# Tuning a minibinder against an Actinomycetaceae histidine kinase

The target is a histidine kinase from Actinomycetaceae, possibly a single domain of it.

Target sequence: MAWWTDPDNAATPPVTMDRVAAWLERIGWEYERRRGGDYDEIHTGAGRTQLLIEIPNPRLLSVRGRETYGTGHGPGAQERVAAAATQVNESCWVPSLFALPSQGDATTVATRALVNIEAGANDEQLHDYLGLMTTTTVERFKALRELLGIDDEEEAG

Starting minibinder: KKRKVIAALKKGPNKPLRLIVFLAPADDPPPQKPEDADKLIIKDFDTEDDALKFFMEVLDKYFPKN

Modelled complex:
């Protein structure tokens, strides 16, 4: 089938997890597709940043980010991570960072950004949503690591 | 003129969970800061589920069906 007769070039078809997976394959990112309750999840990442992409219903695309830090065993370690996340958030809004409750001596920081997809998206629009949401999430965590003093060698794959 | 709707969750220490909803023209880049949006809706919630339900209500308002 020639590309100019493909309906996706002329319309905004539904955003599906198949299309998200195809986008990840086009940009060369490895991913794992899993069943997550009522809908599928895509797990992917960039360096230390774990990304979770979800379509919980036909109207909503969600990108979550997570990083986990060993904050050491001293008092105040978790507070330092939360304070750094708060500082990043003062200049950033989509997405914003938030620390999850600590588990042992590790602190997890998360993000979540949401976009409406009810009207569908052509491939360029989908690229813009996914590209930006994944890139800004990675940038937020990079800014966090800089405040925490975690150098690039620790984040390098 | 069609709009896009994007949102983020924000939480600080000792603060409620906050949903920040950005409405922007459909042909603009996805908004990242309040100044990028032509309308901003901010509301606090106890849970992520309640925030998500509210986001769906915003979508119903700006993308109504017959």
């Amino acid at each position: 089938m020639a590309w100019w007769t493909d309906p996706d070039n002329a319309a905004t078809p539904p955003v599906t997890m198949d299309r998200v997976a195809a986008w990840l394959e086009r940009i060369g990112w490895e991913y794992e597709r899993r069943r997550g309750g009522d809908y599928d999840e895509i797990h992917t990442g960039a360096g230390r940043t774990q990304l979770l992409i979800e379509i919980p219903n036909p109207r909503l695309l969600s990108v979550r980010g997570r990083e986990t830090y060993g904050t050491g065993h001293g008092p105040g370690a978790q507070e330092r991570v939360a304070a750094a996340a708060t500082q990043v958030n003062e200049s950033c809004w989509v997405p914003s960072l938030f620390a999850l409750p600590s588990q042992g001596d590790a602190t997890t920081v998360a993000t979540r950004a949401l976009v409406n997809i009810e009207a569908g998206a052509n491939d360029e629009q989908l690229h813009d949503y996914l590209g930006l949401m994944t890139t800004t999430t990675v940038e937020r965590f990079k800014a966090l690591r800089e405040l925490l003093g975690i150098d690039d060698e620790e984040e390098a794959g | 003129k069609k709009r896009k709707v994007i949102a983020a969750l924000k939480k600080g220490p000792n603060k409620p969970l906050r949903l920040i909803v950005f409405l922007a023209p459909a042909d603009d880049p996805p908004p990242q800061k309040p100044e990028d949006a032509d309308k901003l809706i901010i509301k606090d919630f106890d849970t992520e589920d309640d925030a998500l339900k509210f986001f769906m209500e915003v979508l119903d308002k700006y993308f109504p069906k017959n």

All structures and binding changes here are computed predictions, not measurements.

## The binder's helix and strands

The first step, E48Q, is predicted to be neutral, so the starting design remains the reference, the best design so far. Glu48, on the binder's helix, forms salt bridges with the target's Arg64 and Arg112. Glutamine has a similar shape but no charge, and keeps only a hydrogen bond to Arg112. Elsewhere, binder Phe22 gains contact with target Trp93. In this setting, a neutral polar side chain appears able to stand in for the acid.

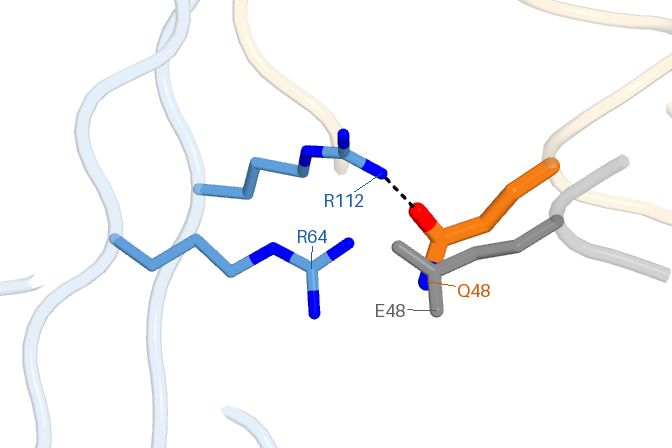
E48Q beside target Arg64 and Arg112, with the old side chain in gray, the new one in orange and the target's residues in blue. In every panel, a dashed line is a polar contact in that particular model; the text follows the consensus of the predictions, so the two can differ.

The next step combines L9K and F55E, and is computed to be strongly unfavorable. In the reference, Leu9 on the binder's first strand makes a backbone hydrogen bond to target Arg112 and packs against it, while Phe55 on the helix rests on target Leu60 and Leu114. The variant cannot be placed reliably on the target. A lysine near an arginine and an acid against leucines are both plausible causes, and this step cannot separate them.

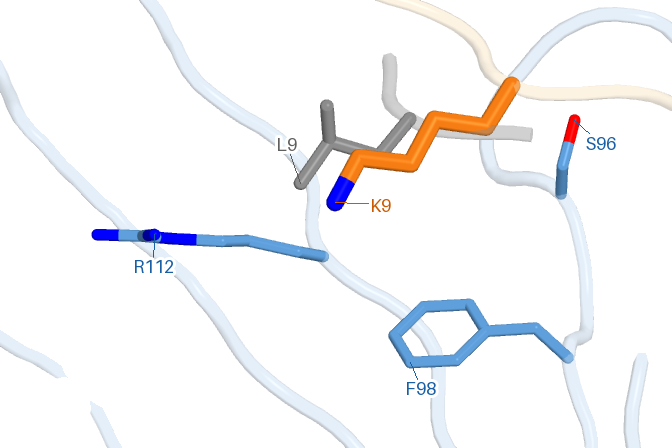
L9K with target Ser96, Phe98 and Arg112.

L19F alone is predicted to be very harmful. Leu19, on the binder's second strand, only grazes target Leu114, yet phenylalanine here leaves no credible binding arrangement. So slight a contact does not explain the result. The larger ring may disturb the binder's own packing.

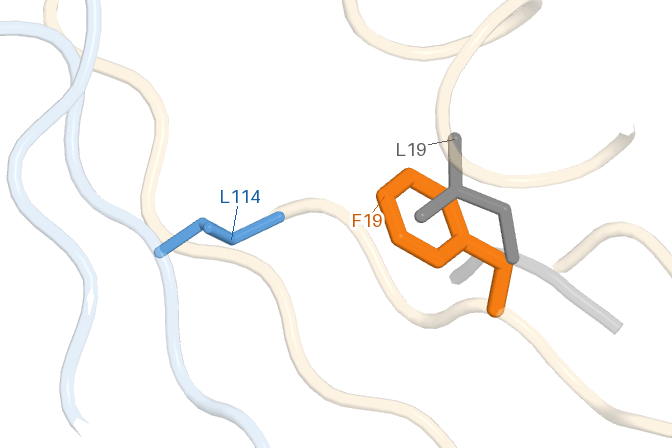
L19F with target Leu114.

With I6P and F22L together, the modelled interaction gets much weaker. Ile6 on the binder's first strand packs against target Val115, and Phe22 on the second against target Val94; the variant yields no dependable complex. Ile6 lies between binder Val5 and Ala7, whose backbones pair with target Asn116 and Leu114. Proline lacks a backbone NH and suits strands poorly, so it may distort that pairing, although the smaller side chain at position 22 could also contribute. The starting design is still the reference.

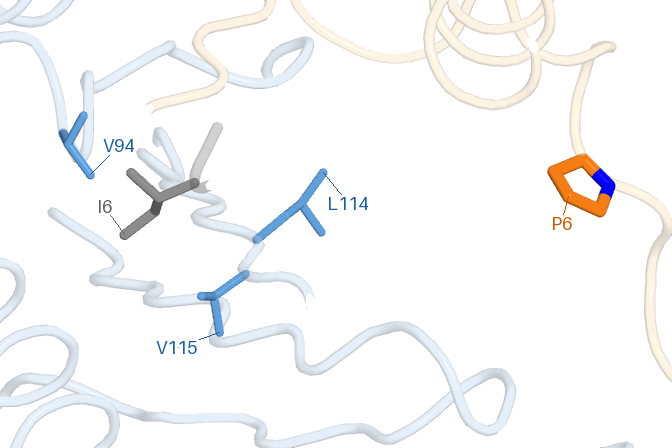
I6P, laid onto the earlier design's pose, with target Val94, Leu114 and Val115.

## The helix face and the start of the first strand

L52V and M56F, both on the binder's helix, are together predicted to be beneficial. Leu52 packs against target Leu60, whereas the shorter valine just brushes Leu60, Arg112 and Leu114. At position 56, methionine rests on target Arg59, and phenylalanine extends the contact to Asn57 and Leu60. Binder Ile6 also gains packing with target Tyr129, and binder Phe22 with target Trp93. The broad ring may cover this surface better while valine makes room, but neither mutation is tested alone. Both are carried into the new reference.

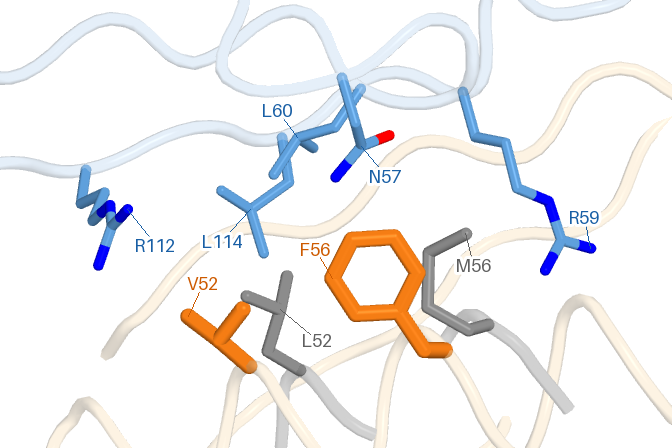
M56F and L52V with target Asn57, Arg59, Leu60, Arg112 and Leu114.

K4H is computed to be favorable. Lys4, early in the binder's first strand, makes only glancing contact with target Gln125 and Tyr129. Histidine both packs against Tyr129 and hydrogen bonds to it. A compact ring with polar nitrogens can meet a tyrosine in both ways, which probably explains its advantage over a flexible lysine. His4 joins the reference.

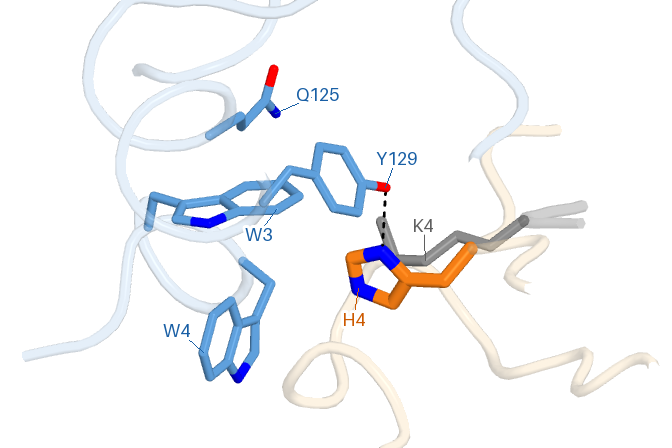
K4H with target Trp3, Trp4, Gln125 and Tyr129.

## The first strand and the loop at binder Gln32

The pair K10H and Q32M is predicted to be deleterious. Histidine at position 10 of the binder's first strand packs against target Asn89 and Ser96, just as lysine does. Methionine in the binder's loop likewise keeps the contact that Gln32 has with target Leu132. Nearby, target Trp93 gains binder Ile20 as a partner and loses binder Lys33. These similar contacts offer no clear reason for the decline, and neither mutation is kept.

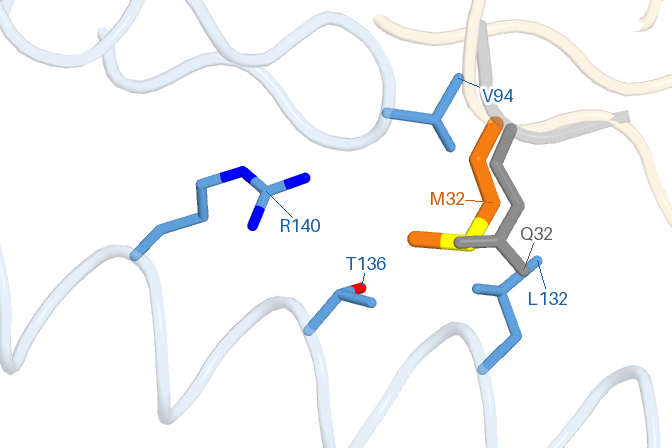
Q32M with target Val94, Leu132, Thr136 and Arg140.

A7M makes the modelled interaction far weaker. Both alanine and methionine at this position of the binder's first strand form a backbone hydrogen bond with target Leu114 and pack against it, and the same exchange of partners occurs at target Trp93. The contacts do not account for so large a loss. One possibility is that the paired strands leave room for only a small side chain, so that methionine strains the fit.

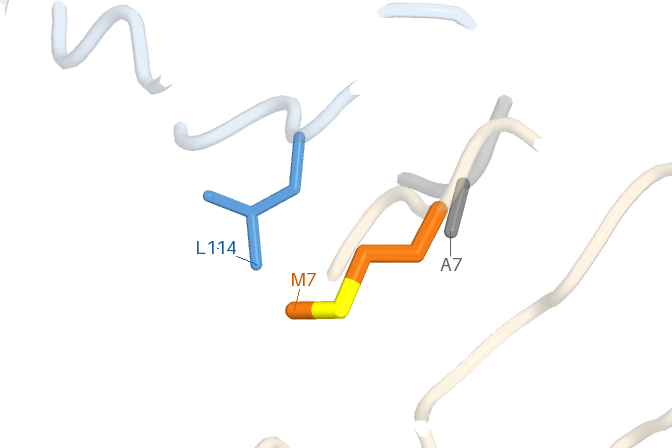
A7M with target Leu114.

## The helix and the neighboring strands

E48Q returns alongside F55L, and the combination is computed to be highly unfavorable. As before, binder Gln48 trades the salt bridges to target Arg64 and Arg112 for a hydrogen bond to Arg112. Binder Phe55 spans target Leu60, Leu114, Val115 and Asn116 in the reference, but leucine reaches only Leu60. A new backbone hydrogen bond from binder Gln32 to target Trp93 does not make up the difference. Since E48Q was neutral earlier, the lost ring is the likelier cause, though that test used a different reference.

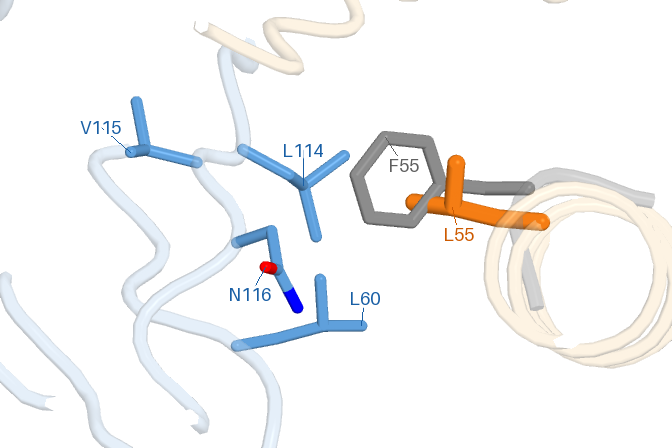
F55L with target Leu60, Leu114, Val115 and Asn116.

Introducing I6M with L59E is predicted to be very harmful. Methionine on the binder's first strand keeps the contacts of Ile6 with target Val115 and Tyr129, and adds Leu132. On the binder's helix, Leu59 packs against target Arg59 and Asn116; glutamate replaces that packing with a hydrogen bond to Asn116 and comes close to target Glu118. Binder Phe56 also loses target Asn57. Repulsion between the acids and the lost packing could explain the outcome, but methionine, which favors strands less than isoleucine does, may share the blame.

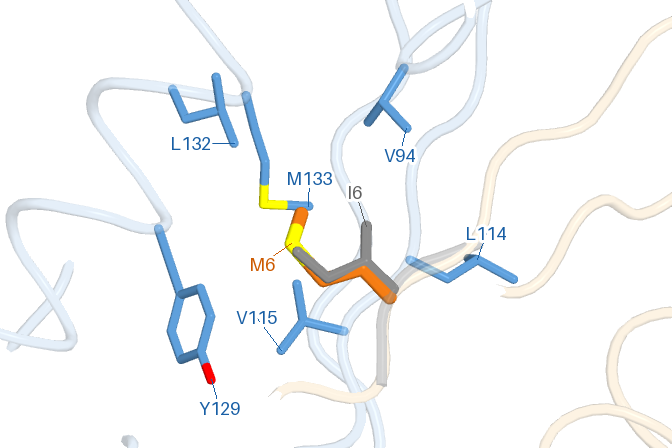
I6M with target Val94, Leu114, Val115, Tyr129, Leu132 and Met133.

For E48K, the computed effect is severely unfavorable. The mutation puts a positive charge where binder Glu48 pairs with target Arg64 and Arg112, and no convincing bound arrangement emerges. Read with the first step, this suggests that removing the negative charge can be tolerated, while reversing it sets up repulsion from the arginines.

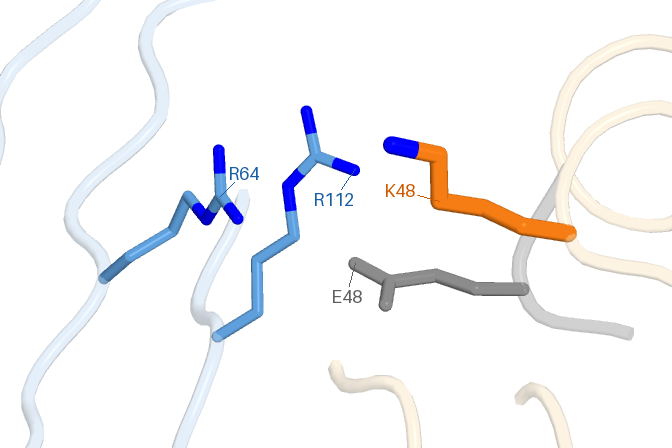
E48K with target Arg64 and Arg112.

L19F combined with L59N is predicted to be strongly deleterious. The binder loses the leucine that grazes target Leu114 and the one that packs against target Arg59 and Asn116, and its position on the target becomes uncertain. L19F had the same effect alone, so this step says little about asparagine at position 59. The reference still carries only K4H, L52V and M56F.

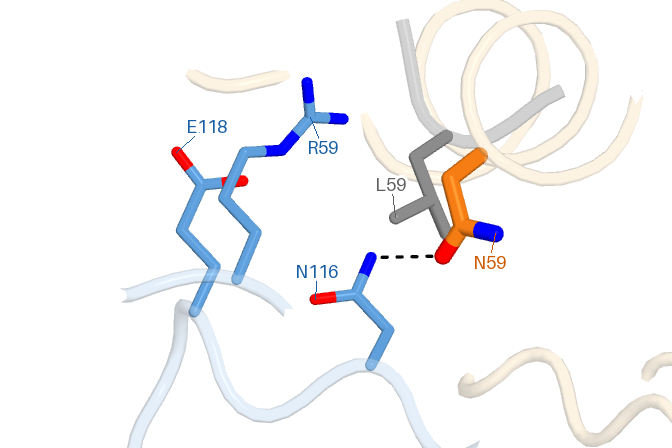
L59N with target Arg59, Asn116 and Glu118.

## The loops and edges of the interface

The modelled interaction weakens with Q32I and F56G. Isoleucine in the binder's loop keeps the contact with target Leu132 and adds Val94. Glycine on the helix gives up the ring's packing against target Asn57, Arg59 and Leu60, leaving a backbone hydrogen bond to Arg59. Binder Lys2 gains a hydrogen bond to target Thr12. Losing the ring, together with glycine's tendency to loosen helices, may outweigh these gains, although the effect of Q32I is not isolated.

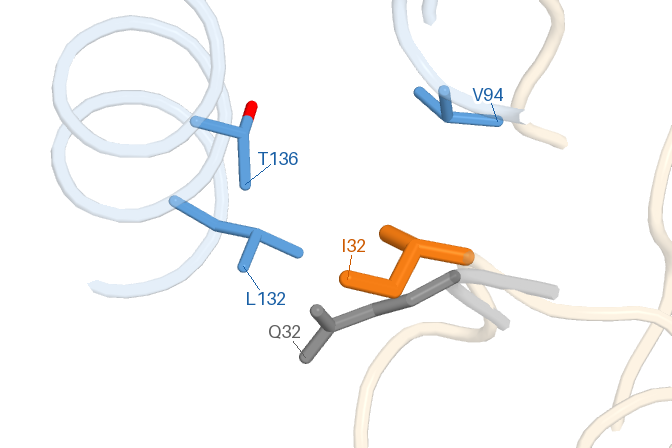
Q32I with target Val94, Leu132 and Thr136.

K11R with V52S is computed to be very unfavorable. Lys11, in the loop after the binder's first strand, packs against target Phe98, while arginine only skims that residue and its surroundings. Serine on the helix replaces valine's light contacts with a hydrogen bond to target Arg112. Binder Leu17 picks up target Phe98, but binder Phe55 loses target Asn116 and binder Phe56 loses target Arg59. A small polar residue may seat the helix less well, though either mutation could be responsible.

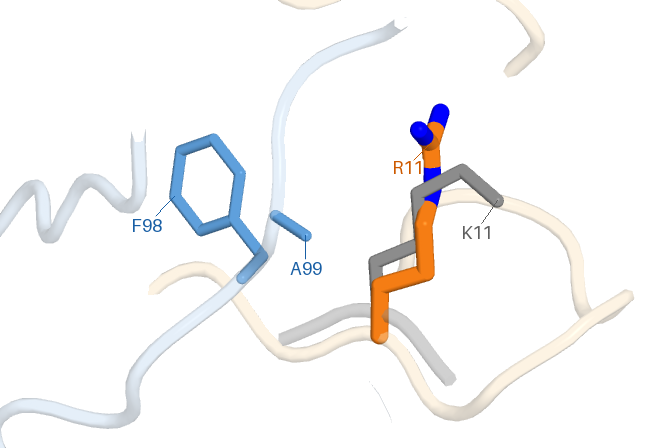
K11R with target Phe98 and Ala99.

F63Y is predicted to be harmless but no improvement, and the reference stays as it is. Phe63, in the loop following the binder's helix, lies just within reach of target Arg59 and Asn116. Tyrosine packs against target Glu118 instead. This peripheral site seems to accept either ring.

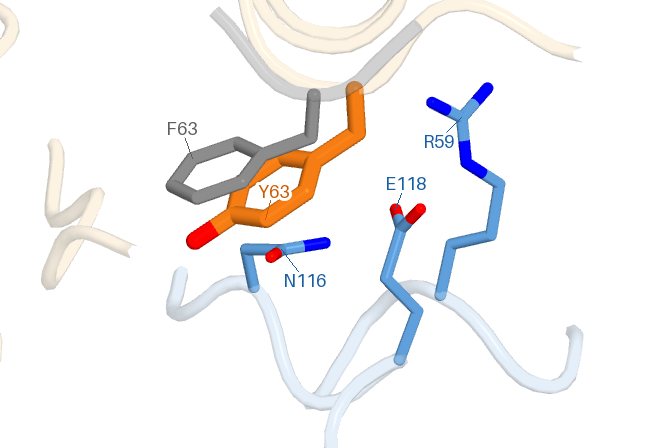
F63Y with target Arg59, Asn116 and Glu118.

L9F is predicted to be helpful. Phenylalanine on the binder's first strand preserves the backbone hydrogen bond to target Arg112 and the packing against Phe98 and Arg112, and also reaches Leu114. The neighbors rearrange: binder Leu17 gains target Phe98 and binder Ile20 gains target Trp93, while binder Lys10 and Lys11 lose target Ser96 and Phe98, respectively. The larger ring probably fills the space among an aromatic ring, an arginine and a leucine more completely. This variant becomes the reference.

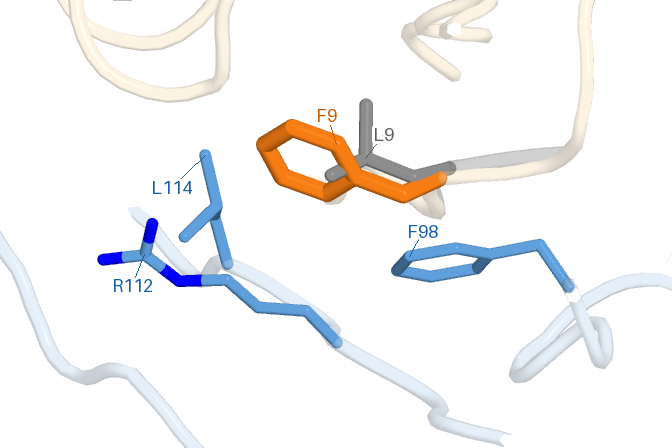
L9F with target Phe98, Arg112 and Leu114.

## The resulting interface

The best design carries K4H, L9F, L52V and M56F. Its interface is modelled with confidence, and it is predicted to bind much better than the starting design.

Final sequence: KKRHVIAAFKKGPNKPLRLIVFLAPADDPPPQKPEDADKLIIKDFDTEDDAVKFFFEVLDKYFPKN

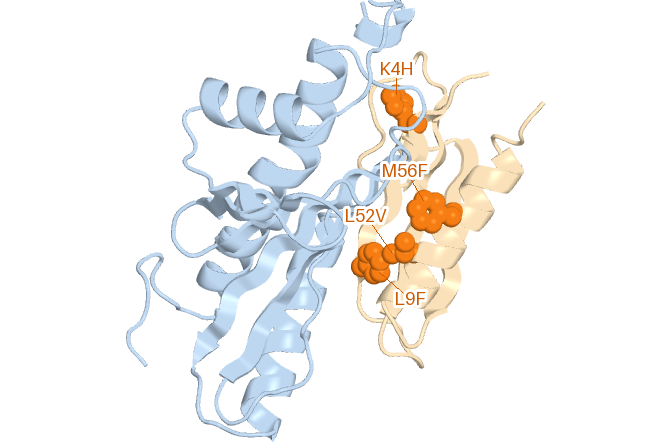
The whole final complex, with the target in pale blue, the binder in pale orange and the side chains that differ from the start as orange spheres.

## What the predictions favor

The predictions favor a binder strand whose backbone, at positions 5, 7 and 9, pairs with target Asn116, Leu114 and Arg112. Along it, they prefer histidine at 4 against target Tyr129, a small alanine at 7, and phenylalanine at 9 beside target Phe98. Isoleucine at 6 is worth keeping, though its replacements were tested only in pairs.

On the binder's helix, the favored arrangement has phenylalanines at 55 and 56 covering the area around target Leu60, valine at 52, and leucine at 59 against target Arg59 and Asn116. These preferences also rest on paired mutations. Position 48 suits an acid facing target Arg64 and Arg112, with glutamine tolerated in the starting design. Binder Ile20, Phe22, Gln32 and Pro34 hold the target's loop at Trp93 and Val94, and binder Pro30 and Asp60 add packing on target Tyr129 and a salt bridge to target Arg59, respectively.

The clearest things to avoid in the binder are a positive charge at 48 and extra bulk at 7 or 19. With less certainty, the predictions also disfavor proline in the pairing strand, an acid near target Glu118, and smaller or polar replacements for the helix's aromatic rings.